# Changing an antibody against flagellar FliJ

A tyrosine among glutamates stands out on the helical surface of our target, flagellar FliJ protein. Lysines, leucines and small residues share this site, which faces an antibody Fv.

Target: MKESISALRDKNYKTTRAIKDIEKKIDDRVQLIDQAKKYLKLKDTYKAYTKLKRSKQEDFYNEHTAEIILFESAKKYLKEYLGESKTLSISKWKSEVANMKKAKNSLYNQILEIREEVKQAEKVKTCIEQLQEQEKQLTQVKKNELDL

Starting design: VH: QVQLVQSGAEVKKPGSSVKVSCKASGGNVSRGIISWVRQAPGQGLEWMGWIIFRTGVANYAQKFQGRVIITADESSNTAYMELNSLKSEDTAVYYCAKFILFTIGRSSGSRPNQSDIWGQGTMVTVSS VL: DIVLTQTPLSLPVSLGDQASISCRSSQSPDSSRYGSYLHWYLQKPGQSPKLLIYKASNRASGVPDRFSGSGSGTDFTLKISRVEAEDLGVYFCSQHNGFGPYTFGAGTKLELK

Modelled complex:
């Protein structure tokens, strides 16, 4: 029981850390997917902008300012993240996020079980300690009586 | 001129979600950006994100990434902000706004609307 | 992220006084097509913020000329030449680099002595 409580607390710590690590990986991949979606959704607007004569680009830019800036930002992010690989594997990335979420949920279920086991083990330990103290008190009383 | 009219106050429990609407009336906001800003009681303003109405593309503040979803329905001239996994710290007035956008290279000319447009605010209270 | 620091946090005045509010940014505004510029807002109790000054020195539509903005680099100032009762409230500076993040100062409460 005592060793089990210590082992369970260590398992709780490791499981909590694993959850945090998975949460960070999920967040990073979701951001990547978001940037890729922005790039693709705004690409045609940006392409139209770059094909215009310079004399017409100013008016187009002023009308589509948010779209152009967001596209350029997404393009920069994707270039830095993907490096030499230029493939936008959004379906693959979504599948990876789904798998990581399943793994996270499994870890959450484990941590709930571990915490309940610790709580029950602590209750049993306290109960045993109380019974041991009552036994010590009874033994000490009998000793005092018998010595006359 | 354009007015932004928001949905009414809401009281929510921790862990739940809230969806605030922002309807443009007296005009058309389909060519612009609608931003969302919140203000906790007695505190300053905090930007949450914005949406490009015409494309539906949203951009979020890093603090809210993963918890906030900003959408727009062009047919009803309405933007929405949904905040998930509410905590007591999310108690605030939530504003939608159309901030002034700055242009390049064009002479100033007569530009009648050199100001922001703000909604009236929506109080969201998160309490157990 | 850019941090905007306003001073003072509270500014007691008498009507007719000149008032001056400072906003310091942690980084110089980036130069861009839109400019990362500093803006000033007034918020009265129970109301939405209202834009006063955009791009450091330009008055928004309907703002009286007793309001003026100035500044360069990382230091910006809002001045009110003669404070009127309708000017009381909380003043915020704000900055954005084209497309965010938008940042706001903590506010300066302009209140009667």
């Amino acid at each position: 029981m005592k060793e089990s409580i210590s082992a369970l607390r260590d398992k709780n710590y490791k499981t909590t850390r694993a959850i945090k690590d998975i949460e960070k990986k999920i967040d990073d991949r979701v951001q990547l997917i978001d940037q890729a979606k922005k790039y693709l959704k705004l690409k045609d607007t940006y392409k139209a902008y770059t094909k215009l004569k310079r004399s017409k680009q100013e008016d187009f830019y002023n009308e589509h300012t948010a779209e152009i800036i967001l596209f350029e930002s997404a393009k920069k992010y994707l270039k830095e993240y993907l490096g030499e690989s230029k493939t936008l594997s959004i379906s693959k990335w979504k599948s990876e996020v789904a798998n990581m979420k399943k793994a996270k949920n499994s870890l959450y279920n484990q941590i709930l079980e571990i915490r309940e086991e610790v709580k029950q083990a602590e209750k049993v330990k306290t109960c045993i300690e109380q019974l041991q103290e009552q036994e010590k008190q009874l033994t000490q009383v009998k000793k005092n009586e018998l010595d006359l | 001129q354009v007015q932004l009219v928001q949905s009414g106050a809401e009281v929510k429990k921790p862990g739940s979600s809230v969806k605030v609407s922002c309807k443009a009336s007296g005009g058309n906001v389909s060519r612009g950006i609608i931003s969302w800003v919140r203000q906790a009681p007695g505190q300053g303003l905090e930007w949450m994100g914005w949406i490009i109405f015409r494309t539906g593309v949203a951009n979020y503040a890093q603090k809210f990434q993963g918890r906030v979803i900003i959408t727009a329905d062009e047919s009803s001239n309405t933007a929405y902000m949904e905040l998930n996994s509410l905590k007591s710290e999310d108690t605030a007035v939530y504003y939608c706004a159309k901030f002034i956008l700055f242009t390049i290279g064009r002479s100033s000319g007569s530009r009648p609307n050199q100001s922001d447009i703000w909604g009236q605010g929506t109080m969201v209270t998160v309490s157990s | 992220d850019i941090v905007l620091t306003q001073t003072p946090l509270s500014l007691p005045v008498s009507l007719g006084d000149q008032a001056s509010i400072s906003c310091r940014s942690s980084q110089s505004p980036d130069s861009s097509r839109y400019g990362s510029y500093l803006h000033w807002y007034l918020q009265k109790p129970g109301q939405s913020p209202k834009l006063l000054i955009y791009k450091a020195s330009n008055r928004a539509s309907g703002v009286p000329d007793r309001f003026s903005g100035s500044g360069s680099g990382t230091d910006f100032t809002l001045k009110i030449s003669r404070v009127e009762a309708e000017d009381l409230g909380v003043y915020f500076c704000s900055q954005h680099n084209g497309f965010g993040p938008y940042t706001f100062g903590a506010g300066t409460k302009l209140e009667l002595k």

All structures here are computer models, and the effects on binding are predicted from them, not measured. H: and L: mark the binder's heavy and light chains, each numbered sequentially, while target residues have no prefix. Each design is compared with the current lead, initially the starting design.

## H:I52→W + H:R54→H + H:T55→H + H:I104→T

Problem: Does this design lose or gain predicted affinity?

Solution: It loses predicted affinity. In the lead, H:I52 rests against A66 and E67, H:R54 forms a salt bridge with E67, H:T55 meets K41, L42 and E67, and H:I104 touches Y61. The variant cannot be placed reliably. Larger rings may crowd the surface around E67, but no single change can be blamed.

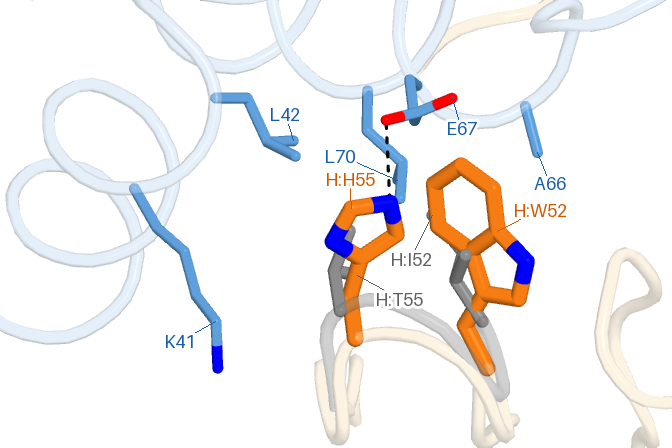
H:I52→W + H:T55→H near K41, L42, A66, E67 and L70, with old side chains gray, new ones orange and target residues blue. Throughout, dashed lines are the polar contacts of just the one model drawn; a bond that most other predictions lack is treated as absent in the text.

## H:R106→K + L:F99→R

Problem: If I introduce this pair, does binding go down?

Solution: Yes, predicted binding drops. H:R106 only grazes N62, whereas L:F99 lies against T65, A66 and I69. Arginine may suit that largely nonpolar patch poorly, although no dependable structure shows where it goes.

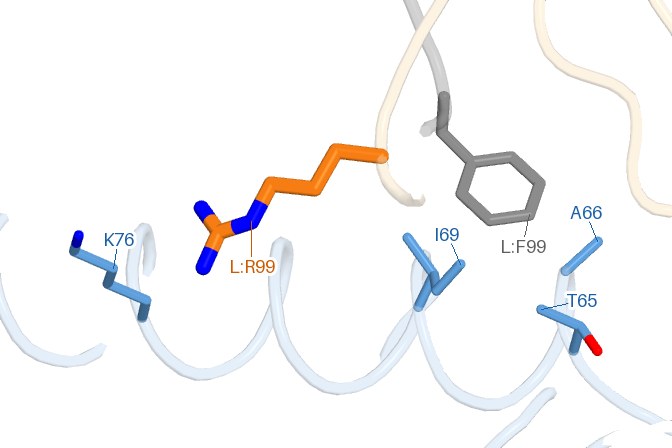
L:F99→R beside T65, A66, I69 and K76.

## L:Y34→I + L:P101→L

Problem: Do these changes bring stronger binding than the current lead's?

Solution: Yes, stronger binding is predicted, and both carry forward. Their own contacts do not explain it: L:34 skims Y61 before and after, and L:101 has no lasting partner. Elsewhere, salt bridges appear from H:R31 to E63 and L:R33 to E72, H:I33 leaves A66, and L:F99 trades T65 and A66 for S73. The antibody may have settled differently.

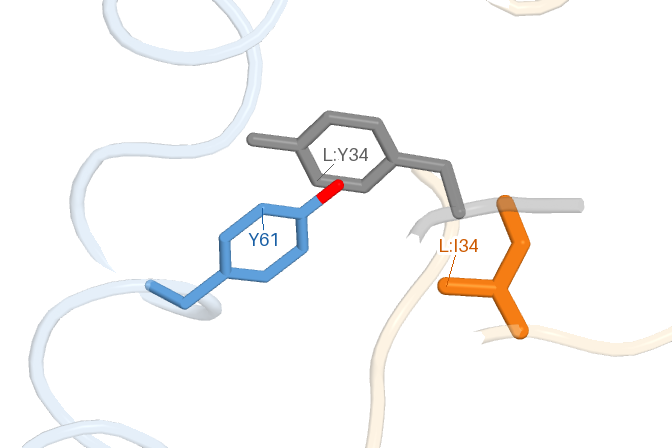
L:Y34→I beside Y61, with the old binder overlaid on the new pose.

## H:R54→Y + L:G100→P

Problem: Gain, loss or no change from this pair?

Solution: A predicted loss. H:Y54 hydrogen-bonds to E67 and leans against it, but gives up arginine's salt bridge there and its hydrogen bond to target H64. L:P100 reaches L70, while neighbouring L:F99 leaves S73 and K76. Either the missing charge or a stiffer loop could be responsible.

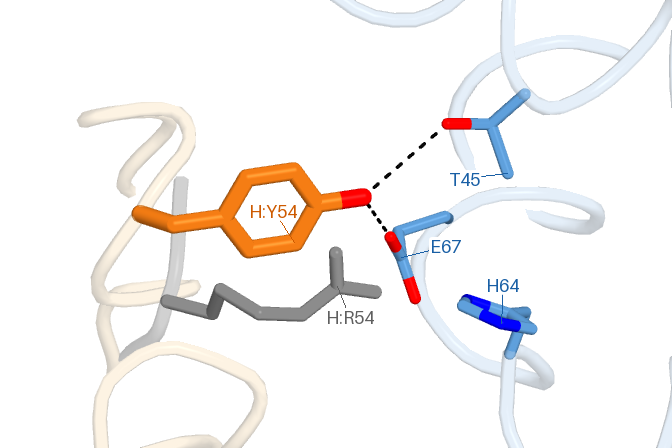
H:R54→Y with target T45, H64 and E67.

## H:R31→N + H:L101→F + H:R106→F + H:S107→K

Problem: Is this design worth synthesizing for tighter binding?

Solution: No, it is expected to bind worse. H:F106 gains packing against E58 and Y61, but H:N31 cannot keep the E63 salt bridge, H:F101 loses leucine's contact with T65, and H:I104 leaves Y61. The new aromatic contact apparently fails to cover those losses.

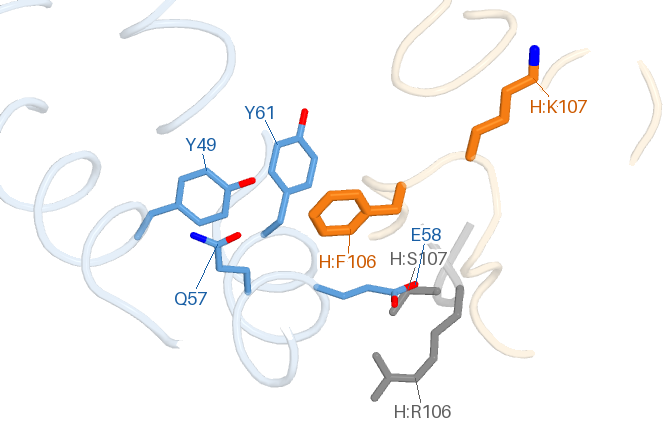
H:R106→F + H:S107→K near Y49, Q57, E58 and Y61, with the old binder overlaid on the new pose.

## H:V57→S + H:I104→T

Problem: My colleague thinks this design binds more poorly than the current lead. Is that true?

Solution: Yes, predicted binding is far weaker. H:V57 nestles against K38, K41 and L42, while H:I104 lies against E58 and Y61 and hydrogen-bonds to N62 through backbone. The variant finds no reliable placement. Smaller, polar side chains probably sacrifice hydrophobic packing, which even lysine's long carbon stem can offer.

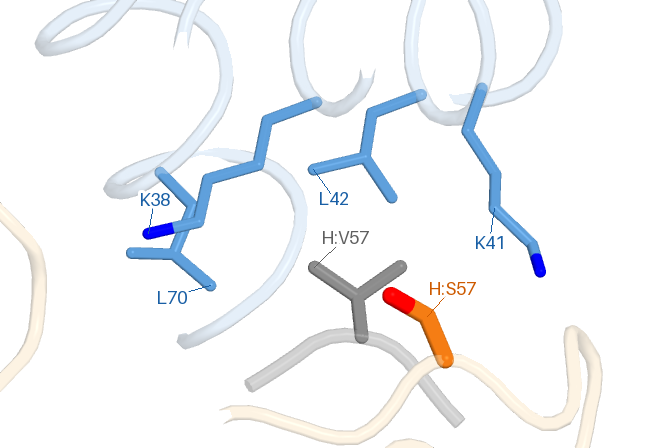
H:V57→S among K38, K41, L42 and L70.

## H:R31→V + H:L101→G + H:S107→P + L:F99→Y

Problem: Could you tell me whether these changes lose or gain affinity?

Solution: They lose affinity in the model. The H:R31 salt bridge to E63 and the H:L101 contact with T65 disappear again, and L:Y99 only brushes S73 and K76, where phenylalanine sits snugly. H:I33 regains A66, apparently too little compensation.

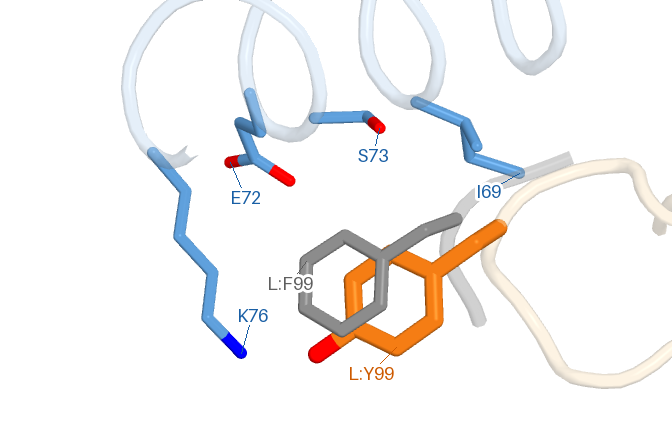
L:F99→Y near I69, E72, S73 and K76.

## H:F99→L + L:F99→N

Problem: If I replace both phenylalanines this way, does binding go down?

Solution: No, predicted binding holds about steady, and the lead stays. Neither residue at H:99 engages the target consistently. L:N99 exchanges packing against S73 and K76 for glancing contact with I69, L70 and S73, suggesting that the ring is dispensable.

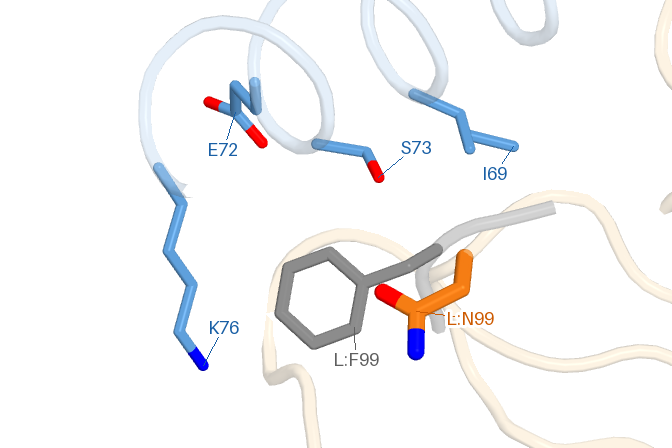
L:F99→N near I69, E72, S73 and K76.

## H:N59→F + H:S107→M

Problem: Does this pair strengthen binding?

Solution: No, computed binding weakens sharply. H:N59 hydrogen-bonds to K38 and rests against L70, whereas H:S107 scarcely reaches E58 and N62. Phenylalanine's side chain cannot accept that bond, making it the likelier cause, but the changes come together and the variant's pose is uncertain.

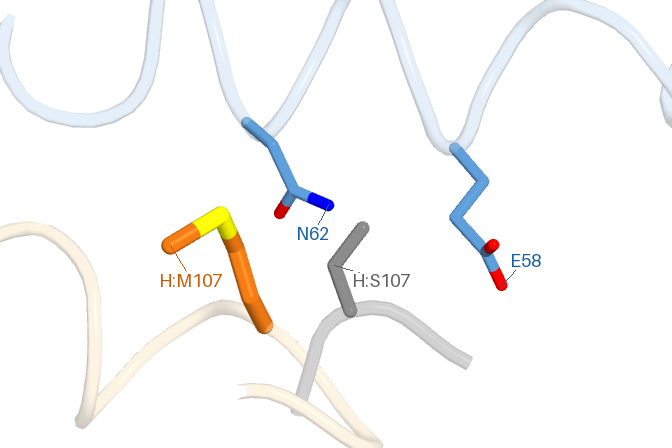
H:S107→M near E58 and N62, with the variant overlaid on the earlier design's pose.

## H:T55→Y + L:H96→L + L:G98→A + L:F99→N

Problem: Gain, loss or no change from this combination?

Solution: A predicted gain, and all four changes join the lead. H:Y55 gives up a backbone hydrogen bond to K41, but spans L42 and E67 and hydrogen-bonds to T45, a natural fit for a ring with a polar tip. L:N99 now hydrogen-bonds to S73, while L:L96 loosens contact with I69 and L:A98 grazes I69 and S73. The gain comes despite losing the H:R54 salt bridge to E67 and H:I104 packing against Y61, and no change can claim it alone.

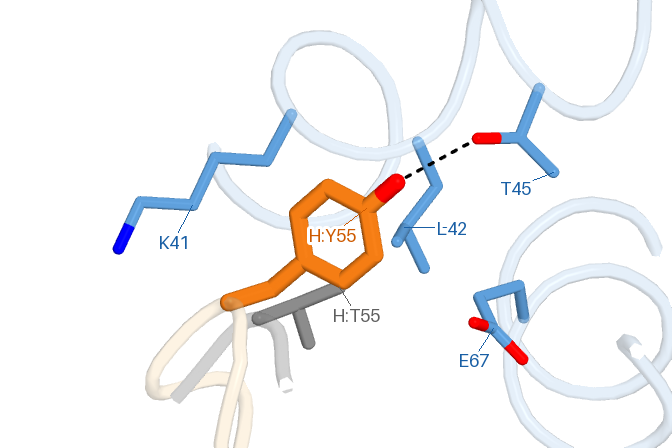
H:T55→Y among K41, L42, T45 and E67.

## H:Y55→G + H:A58→P + H:T103→Y + H:G109→E

Problem: If my goal is tighter binding, is this design worth making?

Solution: Probably not; predicted binding looks unchanged, so the lead stays. H:G55 swaps the tyrosine contacts for a backbone hydrogen bond to K41. H:P58 loses alanine's backbone bond to K38, which H:V57 also leaves. New packing by H:Y103 against N62 and H:I52 against L70 may compensate, while H:E109 finds no partner.

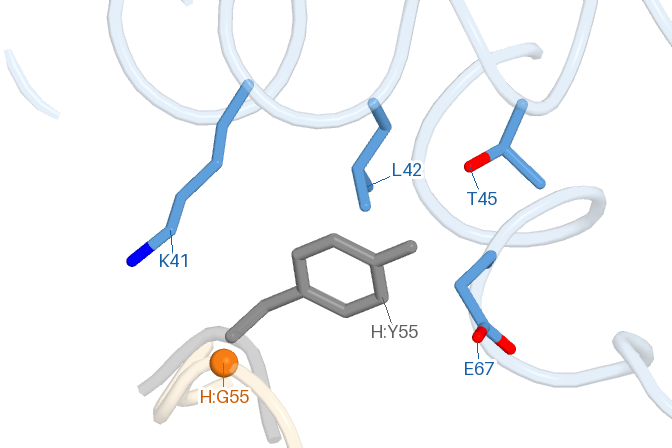
H:Y55→G among K41, L42, T45 and E67.

## H:G105→D + H:R111→Y

Problem: Does this design bind more poorly than the current lead, as my colleague suspects?

Solution: No, modelled binding is comparable, and neither change is kept. Neither position in the third heavy-chain loop makes steady contact before or after, which may explain why the shift in charge matters so little.

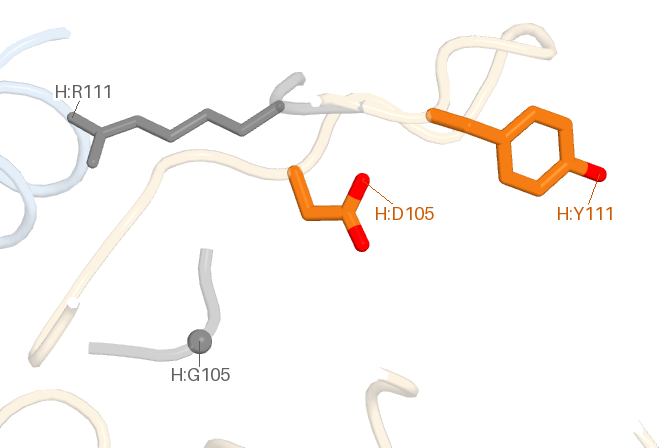
H:G105→D + H:R111→Y, with the old binder overlaid on the new pose and no target residue close enough to draw.

## H:I104→V + L:G100→R

Problem: Is affinity lost or gained with this pair?

Solution: Much predicted affinity is lost. In the lead, H:I104 only brushes N62, and L:G100 skims I69 and L70. A long, charged arginine may fit badly beside those hydrophobic residues, though there is no trustworthy pose to confirm this.

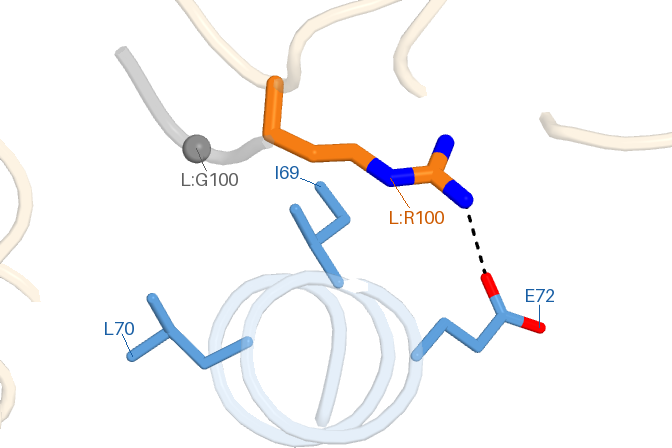
L:G100→R near I69, L70 and E72.

## L:R33→T + L:N99→M

Problem: So if I make these changes, does binding fall?

Solution: Yes, it is predicted to fall. L:T33 loses the salt bridge to E72, and L:M99 replaces the S73 hydrogen bond with faint contacts along I69, L70 and S73. Either polar loss could account for the result.

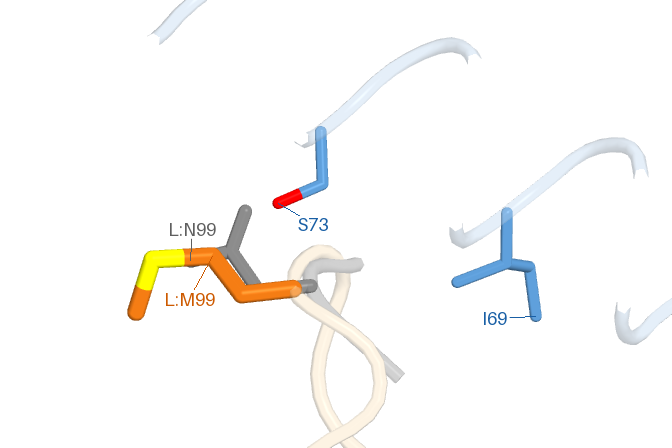
L:N99→M beside I69 and S73.

## H:I52→L + L:G100→R

Problem: Does this combination bind more strongly than the current lead?

Solution: No, predicted binding weakens greatly, and no convincing pose emerges. Leucine's different branching could disturb the fit of H:I52 against A66 and E67. However, L:G100→R, beside I69 and L70, now features in two large losses, making it the stronger suspect even though it is never tested alone.

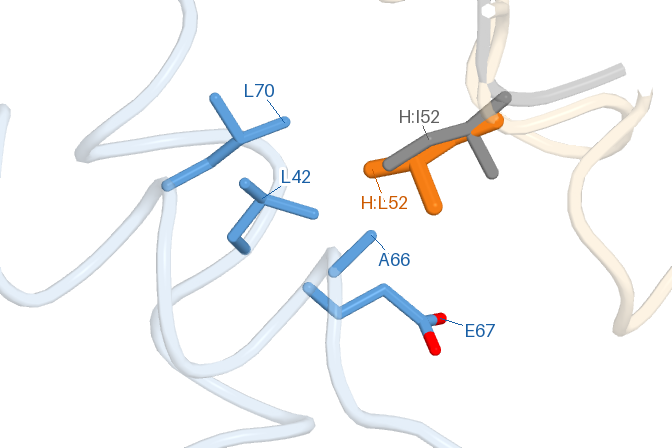
H:I52→L among L42, A66, E67 and L70.

## H:I33→T + L:S31→D

Problem: Gain, loss or no change from these two?

Solution: A predicted gain, and both are kept. H:T33 only grazes A66, where the lead's isoleucine fits closely, and L:31 has no steady contact as serine or aspartate. These contacts do not explain the improvement.

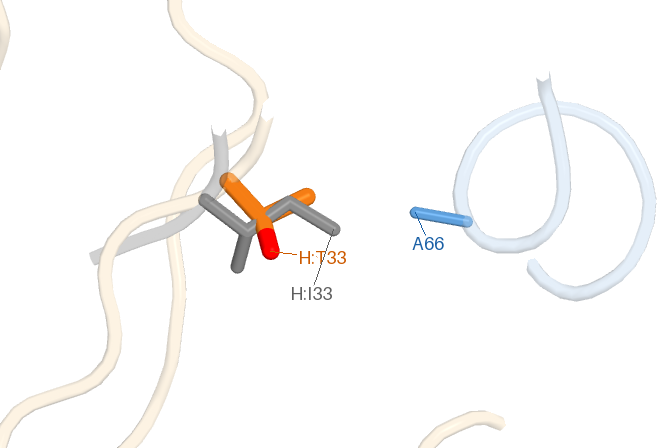
H:I33→T beside A66.

## The resulting design

The best design combines H:I33→T + H:T55→Y + L:S31→D + L:Y34→I + L:H96→L + L:G98→A + L:F99→N + L:P101→L. It is predicted to bind far better than the start, with moderate confidence in its modelled interface.

Final sequence: VH: QVQLVQSGAEVKKPGSSVKVSCKASGGNVSRGTISWVRQAPGQGLEWMGWIIFRYGVANYAQKFQGRVIITADESSNTAYMELNSLKSEDTAVYYCAKFILFTIGRSSGSRPNQSDIWGQGTMVTVSS VL: DIVLTQTPLSLPVSLGDQASISCRSSQSPDDSRIGSYLHWYLQKPGQSPKLLIYKASNRASGVPDRFSGSGSGTDFTLKISRVEAEDLGVYFCSQLNANGLYTFGAGTKLELK

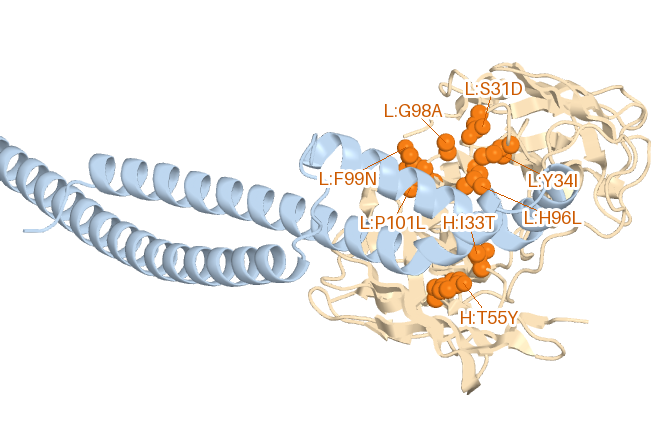
The whole final complex, with the target pale blue, the binder pale orange and side chains differing from the start as orange spheres.

## What this target wants

The predictions favor an interface centred on the second heavy-chain loop. Hydrophobic H:W50, H:I52 and H:V57 cover L42, A66 and L70, while H:N59 and the H:A58 backbone hydrogen-bond to K38. Tyrosine at H:55 reaches T45, although glycine is tolerated alongside other changes.

On the light chain, they favor positive L:R33 opposite E72, aliphatic L:I34 against Y61 and I69, and a hydrogen-bonding L:N99 for S73.

They disfavor arginine or proline at L:100, a small polar residue at H:57, a bulky ring at H:59, and replacement of H:R31, H:I52, H:R54 or H:I104. Because every design combines changes, each of these preferences remains an inference.